# A Two-Helix Grip on a CopZ Zinc-Binding Domain Protein

## How the starting design sits

Our target is a CopZ zinc binding domain-containing protein from Alicyclobacillaceae. The binder is a minibinder of 63 residues. Every structure and every binding outcome here comes from computation; nothing has been measured at the bench.

Target sequence: MSDCCSSTDTNGALASDASCSIEVNDVVTKEDVDPVVCPSCEQSGTSIGLITVKSMLQPNALAELDPKQEFRFCASPSCEIVYFGTKGQHFRLKNLRRAVFQKSQDEQVEVCYCFGWNRIRIKTELEEDGQSTAVSSISAHIKAGRCACEINNPQGSCCLGNVAKVVKEVRESLYG

Starting binder sequence: MKKYYDEEFYEYVKKYFIKLFEKYKNLPVEEFGIFLEELEKIFEEEDLLQLFWKVKKLFLKKI

In the modelled complex, the binder grips with two helices. On helix 2, V29 rests against the target's L62 and A63, while E30, I34 and E37 gather around its P59, E30 also reaching N60. E40 forms a salt bridge with the target's R97. On helix 3, W53 covers the target's C114, A148, I151 and N152, and Q50 lies against R146. Further along, K57 pairs with the target's E150, and L60 settles among I51, K54 and S55. One oddity is K56, a positive charge close to the positive R97.

## Large side chains and charges on both helices

The first mutant carries two substitutions on helix 3, W53→R and L60→I. W53 is the broad aromatic contact with C114, A148, I151 and N152; L60 touches I51, K54 and S55, and its backbone hydrogen-bonds to K54. With W53→R and L60→I, binding comes out far weaker than for the best design so far, by prediction, so the starting design stays. The model gives no trustworthy placement for either new residue. Trading a large aromatic surface for a charge is a likely cause, though L60→I is not tested alone.

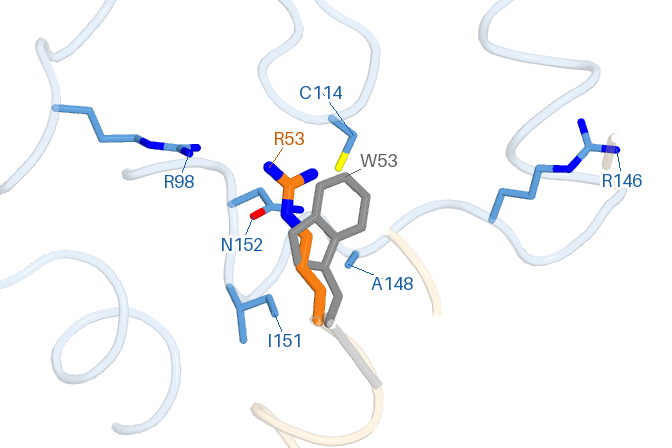
Close-up of W53→R laid onto the earlier design's pose, with the old side chain gray, the new one orange, and the target's R98, C114, R146, A148, I151 and N152 blue. Throughout, dashed lines are the polar contacts of just the one model drawn; the text follows the consensus of the predictions, so the two can differ.

The next mutant changes helix 2: E30→R and E40→V. E30 touches the target's P59 and N60, and E40 holds the salt bridge to R97. Together, E30→R and E40→V make predicted binding much weaker, and the starting design remains our reference. R30 still meets P59 and hydrogen-bonds to N60, but V40 has no steady partner. Valine has no charge to offer R97, which probably contributes to the loss.

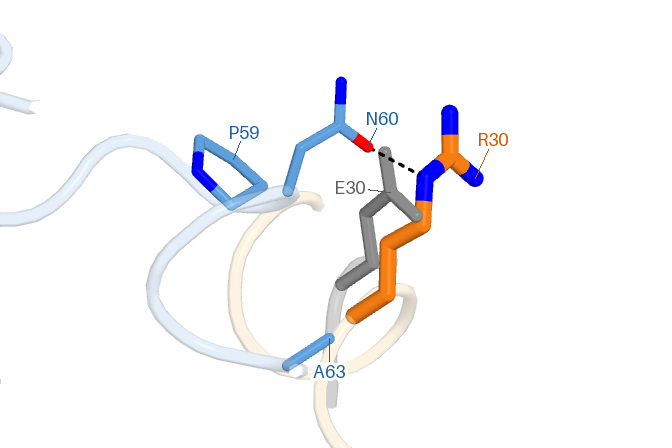
Close-up of E30→R with the target's P59, N60 and A63.

Now V29→I on helix 2 joins K56→A on helix 3. V29 covers L62 and A63; K56 is the lysine sitting near R97. The V29→I, K56→A mutant should bind the target far less avidly than the best design so far, according to the model, and it is set aside. Neither new side chain has a reliable pose. Removing a like charge might sound helpful, yet the pair fails, and the contacts do not tell us why.

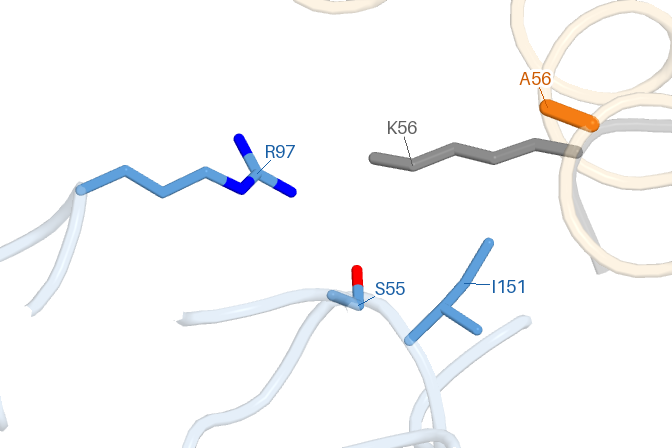
Close-up of K56→A laid onto the earlier design's pose, with the target's S55, R97 and I151.

Next come E30→A and L60→F. The old E30 touches P59 and N60; the old L60 nestles among I51, K54 and S55. With these two substitutions, binding is predicted to come out far weaker than for the best design so far, which is kept. A30 holds P59 but loses N60. F60 keeps all of leucine's contacts, including the backbone hydrogen bond, while K61 nearby lets go of I51. Alanine's smaller size may explain the lost N60 contact, but not necessarily the whole drop.

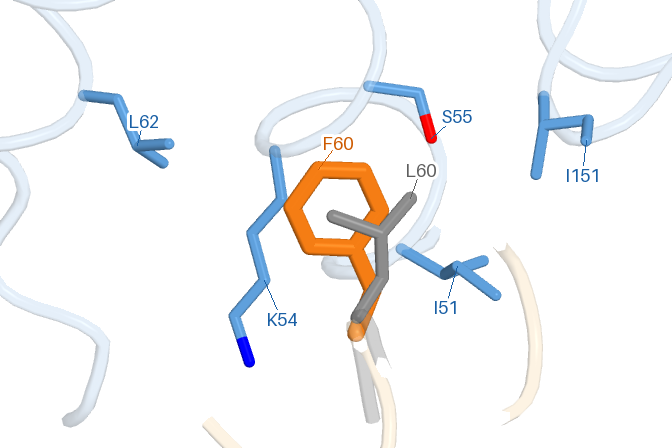
Close-up of L60→F with the target's I51, K54, S55, L62 and I151.

The following mutant pairs E30→I with K56→Y. Again E30 starts on P59 and N60, and K56 starts near R97. E30→I and K56→Y together make binding much weaker in the prediction, so we return to the starting design. Neither residue is placed with confidence. Both substitutions swap a charged side chain for an uncharged one, which may suit this surface poorly, but the pair cannot be separated.

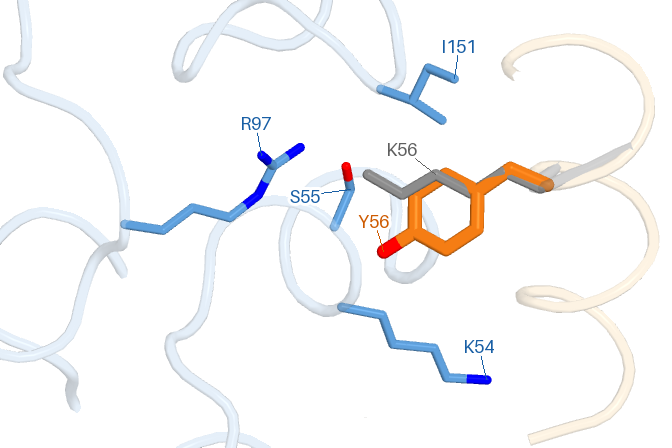
Close-up of K56→Y with the target's K54, S55, R97 and I151.

## The rim of the interface and the R97 salt bridge

We move outward to E46→Y and I63→V. E46 only grazes the target's F115, H141 and R146, and I63, at the binder's very end, grazes K54 and L62. The E46→Y, I63→V mutant should bind the target about as well as the best design so far, by prediction; with no gain, it is not carried forward. Y46 has no lasting contact, and V63 lightly meets K54 alone. Both positions had little contact to lose, which probably explains the small effect.

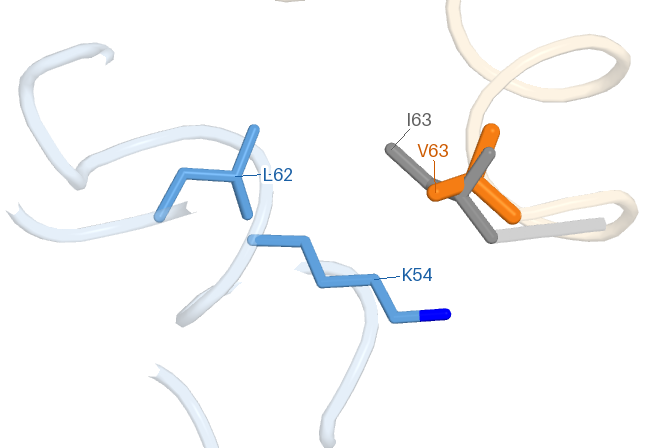
Close-up of I63→V with the target's K54 and L62.

Then E40→P meets K61→R. E40 is the salt-bridge partner of R97, and K61 lies against I51. With E40→P and K61→R, binding comes out far weaker in the model than for the best design so far, which stands. R61 keeps I51 and adds a salt bridge to the target's E150, while P40 touches nothing steadily. The new charge pair evidently does not rescue the mutant. Proline fits poorly inside a helix, and this one also gives up the charge facing R97, so E40→P is the likelier problem.

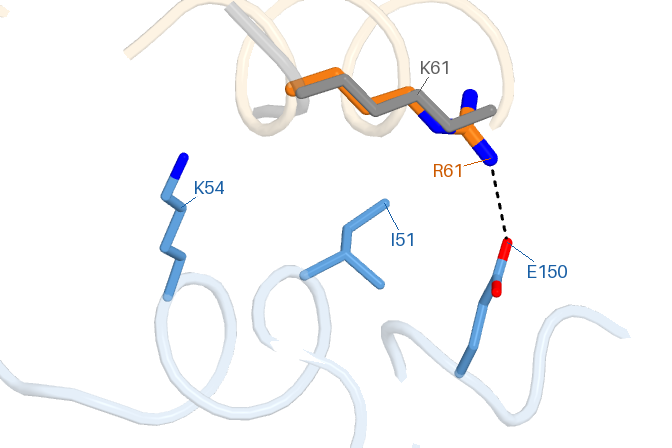
Close-up of K61→R with the target's I51, K54 and E150.

Another proline follows: G33→P, together with K61→E. G33 lightly meets P59 and L62, and K61 again starts on I51. G33→P with K61→E makes binding weaker, the model predicts, and neither is kept. P33 actually makes fuller contact with P59 and L62, E61 only skims I51 and K54, and E30 trades N60 for A63. Strain from a proline within helix 2 is a reasonable suspicion, but this mutant does not isolate it.

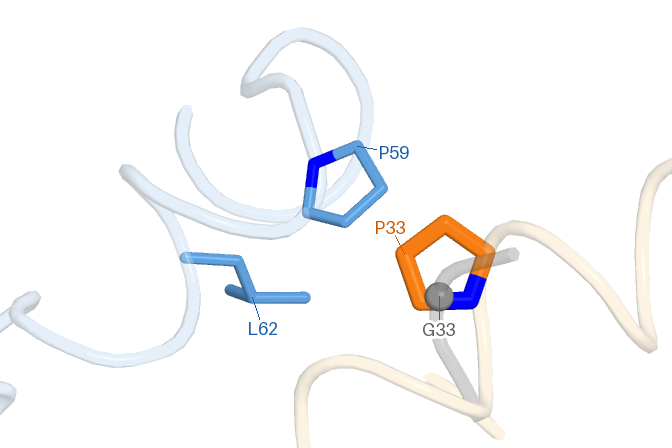
Close-up of G33→P with the target's P59 and L62.

The next pair is E40→M and K61→Q. The old contacts are familiar: E40 with R97, K61 with I51. The E40→M, K61→Q mutant should bind the target far less avidly than the best design so far, as computed, so the starting design still leads. M40 finds no steady contact, and Q61 merely skims I51. Methionine is uncharged, so losing the attraction to R97 is again a plausible reason.

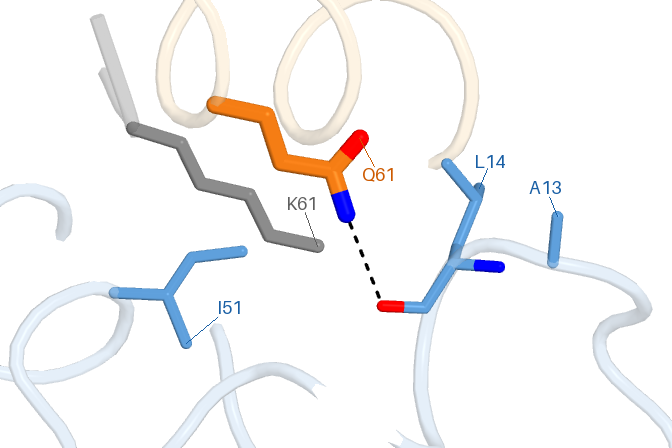
Close-up of K61→Q, the old binder laid onto the new pose, with the target's A13, L14 and I51.

## The leucine pocket and its neighbors

Here E46→D is joined by L60→Q. E46 grazes F115, H141 and R146; L60 fills the space by I51, K54 and S55. With E46→D and L60→Q, binding comes out far weaker than for the best design so far, in the prediction, and nothing carries over. Both new residues lack a dependable pose. E46→D preserves the charge, so the polar glutamine in leucine's greasy spot looks the more likely culprit.

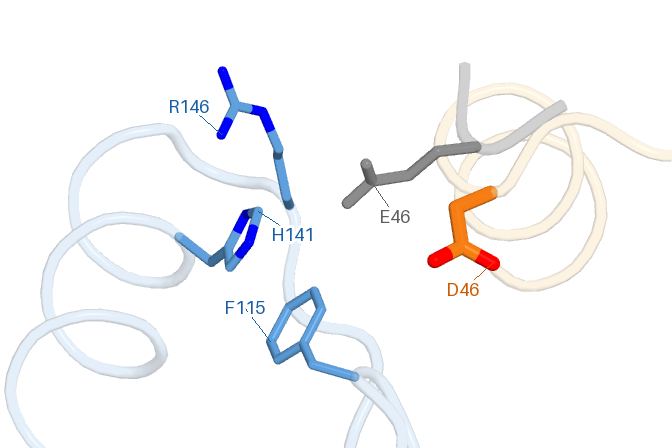
Close-up of E46→D laid onto the earlier design's pose, with the target's F115, H141 and R146.

A broader mutant combines E30→K, Q50→N, K57→S and L60→N. These residues cover P59 and N60, R146, the I51, E150 and I151 patch, and L60's usual spot. Together the four substitutions make predicted binding much weaker, leaving the best design unchanged. None of them has a pose we can rely on. Serine cannot replace K57's charge opposite E150, and asparagine is more polar than leucine; either could hurt, and the blame stays shared.

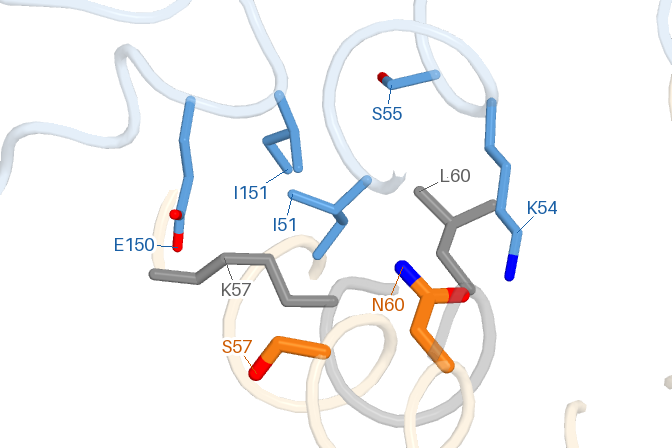
Close-up of L60→N and K57→S laid onto the earlier design's pose, with the target's I51, K54, S55, E150 and I151.

Four more arrive together: K2→D, V29→L, Q50→S and K56→Y. K2 has no steady contact, V29 covers L62 and A63, Q50 lies on R146, and K56 sits near R97. This mutant should bind the target far less avidly than the best design so far, the model says, and it is dropped. D2 gains contact with R146, and I63's backbone gains a hydrogen bond to K54. But L29 loses L62, S50 barely reaches R146, and Y56 only brushes S55 and I151. Serine's shorter side chain probably accounts for the thinner R146 contact.

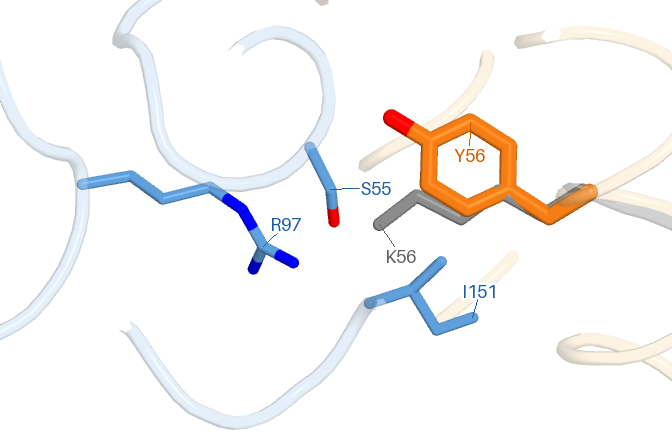
Close-up of K56→Y with the target's S55, R97 and I151.

## Beyond the main contacts, and a branched residue at 29

E45→K now appears with K61→E. E45 has no steady target contact, and K61 rests on I51. With E45→K and K61→E, binding is predicted to come out stronger than for the best design so far, so both are carried forward. K45 still contacts nothing steadily, and E61 touches I51 less than lysine did. The contacts do not explain the gain. They do show that K61→E can sit in an improved design, which adds to the suspicion around G33→P.

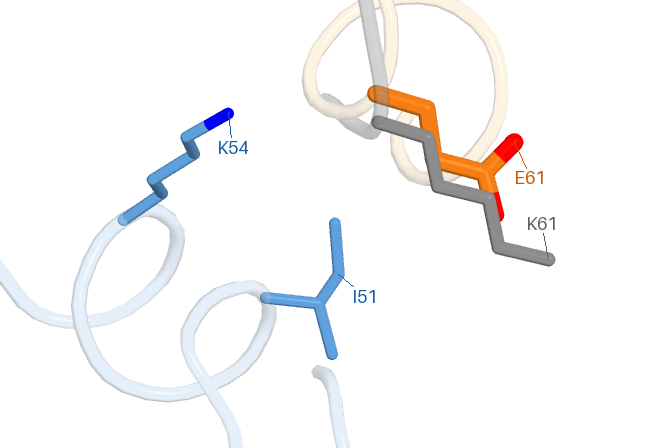
Close-up of K61→E with the target's I51 and K54.

On that new background come Y4→F, V29→I, E38→K and L48→M. Only V29 has steady target contacts, with L62 and A63. These four substitutions make binding stronger still, by prediction, and all are kept. I29 holds both L62 and A63; the other three remain without steady contacts. Isoleucine's slightly larger greasy side chain may help there, but the improvement belongs to the group.

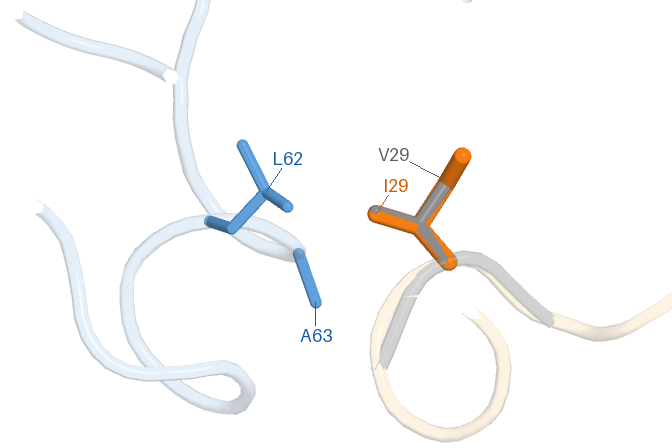
Close-up of V29→I with the target's L62 and A63.

## Helix 3 against the target's loops and helices

From this improved design, the next mutant takes E30→Q, Q50→V, W53→L and K56→Y. E30 and Q50 keep their earlier contacts. W53 now also hydrogen-bonds to N152, and K56 hydrogen-bonds to S55 through both that residue's side chain and backbone, despite R97 nearby. The mutant should bind the target far less avidly than the best design so far, as predicted, and the previous design holds. No new side chain is confidently placed. Leucine offers less surface than tryptophan and cannot make its hydrogen bond, one likely reason among several possible ones.

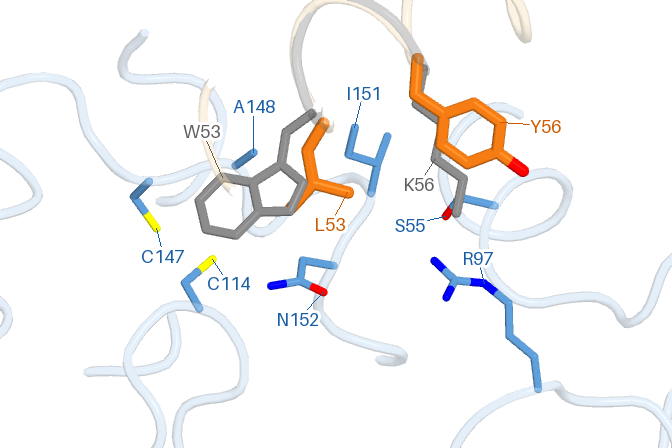
Close-up of W53→L and K56→Y with the target's S55, R97, C114, C147, A148, I151 and N152.

Finally, L60→K and E61→Y sit side by side. L60 touches I51, K54 and S55, with its backbone bonded to K54; E61 just skims I51. With L60→K and E61→Y, binding comes out far weaker in the model than for the best design so far, which is retained. Neither residue has a credible pose. A lysine at 60 puts positive charge beside the target's K54, a probable source of trouble.

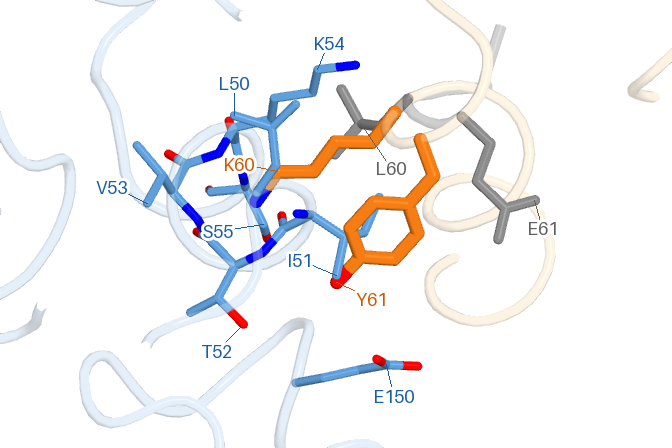
Close-up of L60→K and E61→Y laid onto the earlier design's pose, with the target's L50, I51, T52, V53, K54, S55 and E150.

## The final complex

The overall best is the design carrying Y4→F, V29→I, E38→K, E45→K, L48→M and K61→E, predicted to bind more strongly than the start.

Final binder sequence: MKKFYDEEFYEYVKKYFIKLFEKYKNLPIEEFGIFLEKLEKIFEKEDMLQLFWKVKKLFLEKI

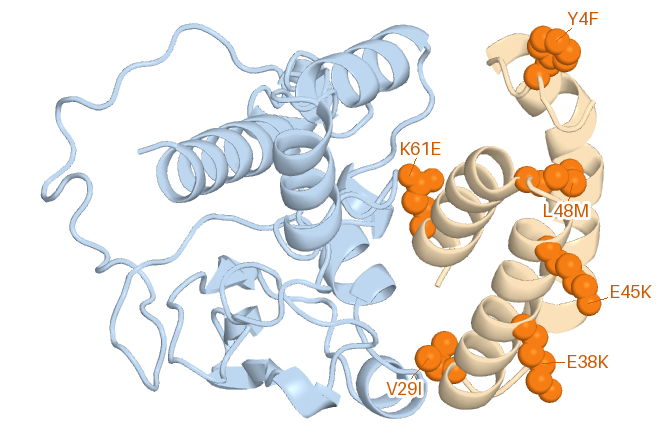
The whole final complex, target pale blue and binder pale orange, with side chains that differ from the start as orange spheres.

## What this target wants from a binder

The predictions favor a greasy side chain at 29, facing the target's L62 and A63; isoleucine is in the best design, though it also appears in a failed pair. At 60 they favor leucine beside I51, K54 and S55. Isoleucine, phenylalanine, glutamine, asparagine and lysine all appear there only in much weaker mutants, always with company.

They favor a broad aromatic at 53, and acids at 30 and 40, the latter facing R97. Every mutant that alters any of these three falls far behind, but none alters one alone. Lysine is favored at 57, opposite E150, and also at 56, where it can reach S55 despite R97; the evidence there is likewise shared. Q50 looks worth keeping against R146, with the same caution.

Position 61 is more forgiving: glutamate is carried in the best design, even with little contact. What the predictions advise against is proline within helix 2, lost charge opposite R97, and polar or charged replacements for L60. And since the gains include substitutions without steady target contacts, contacts alone do not tell the whole story.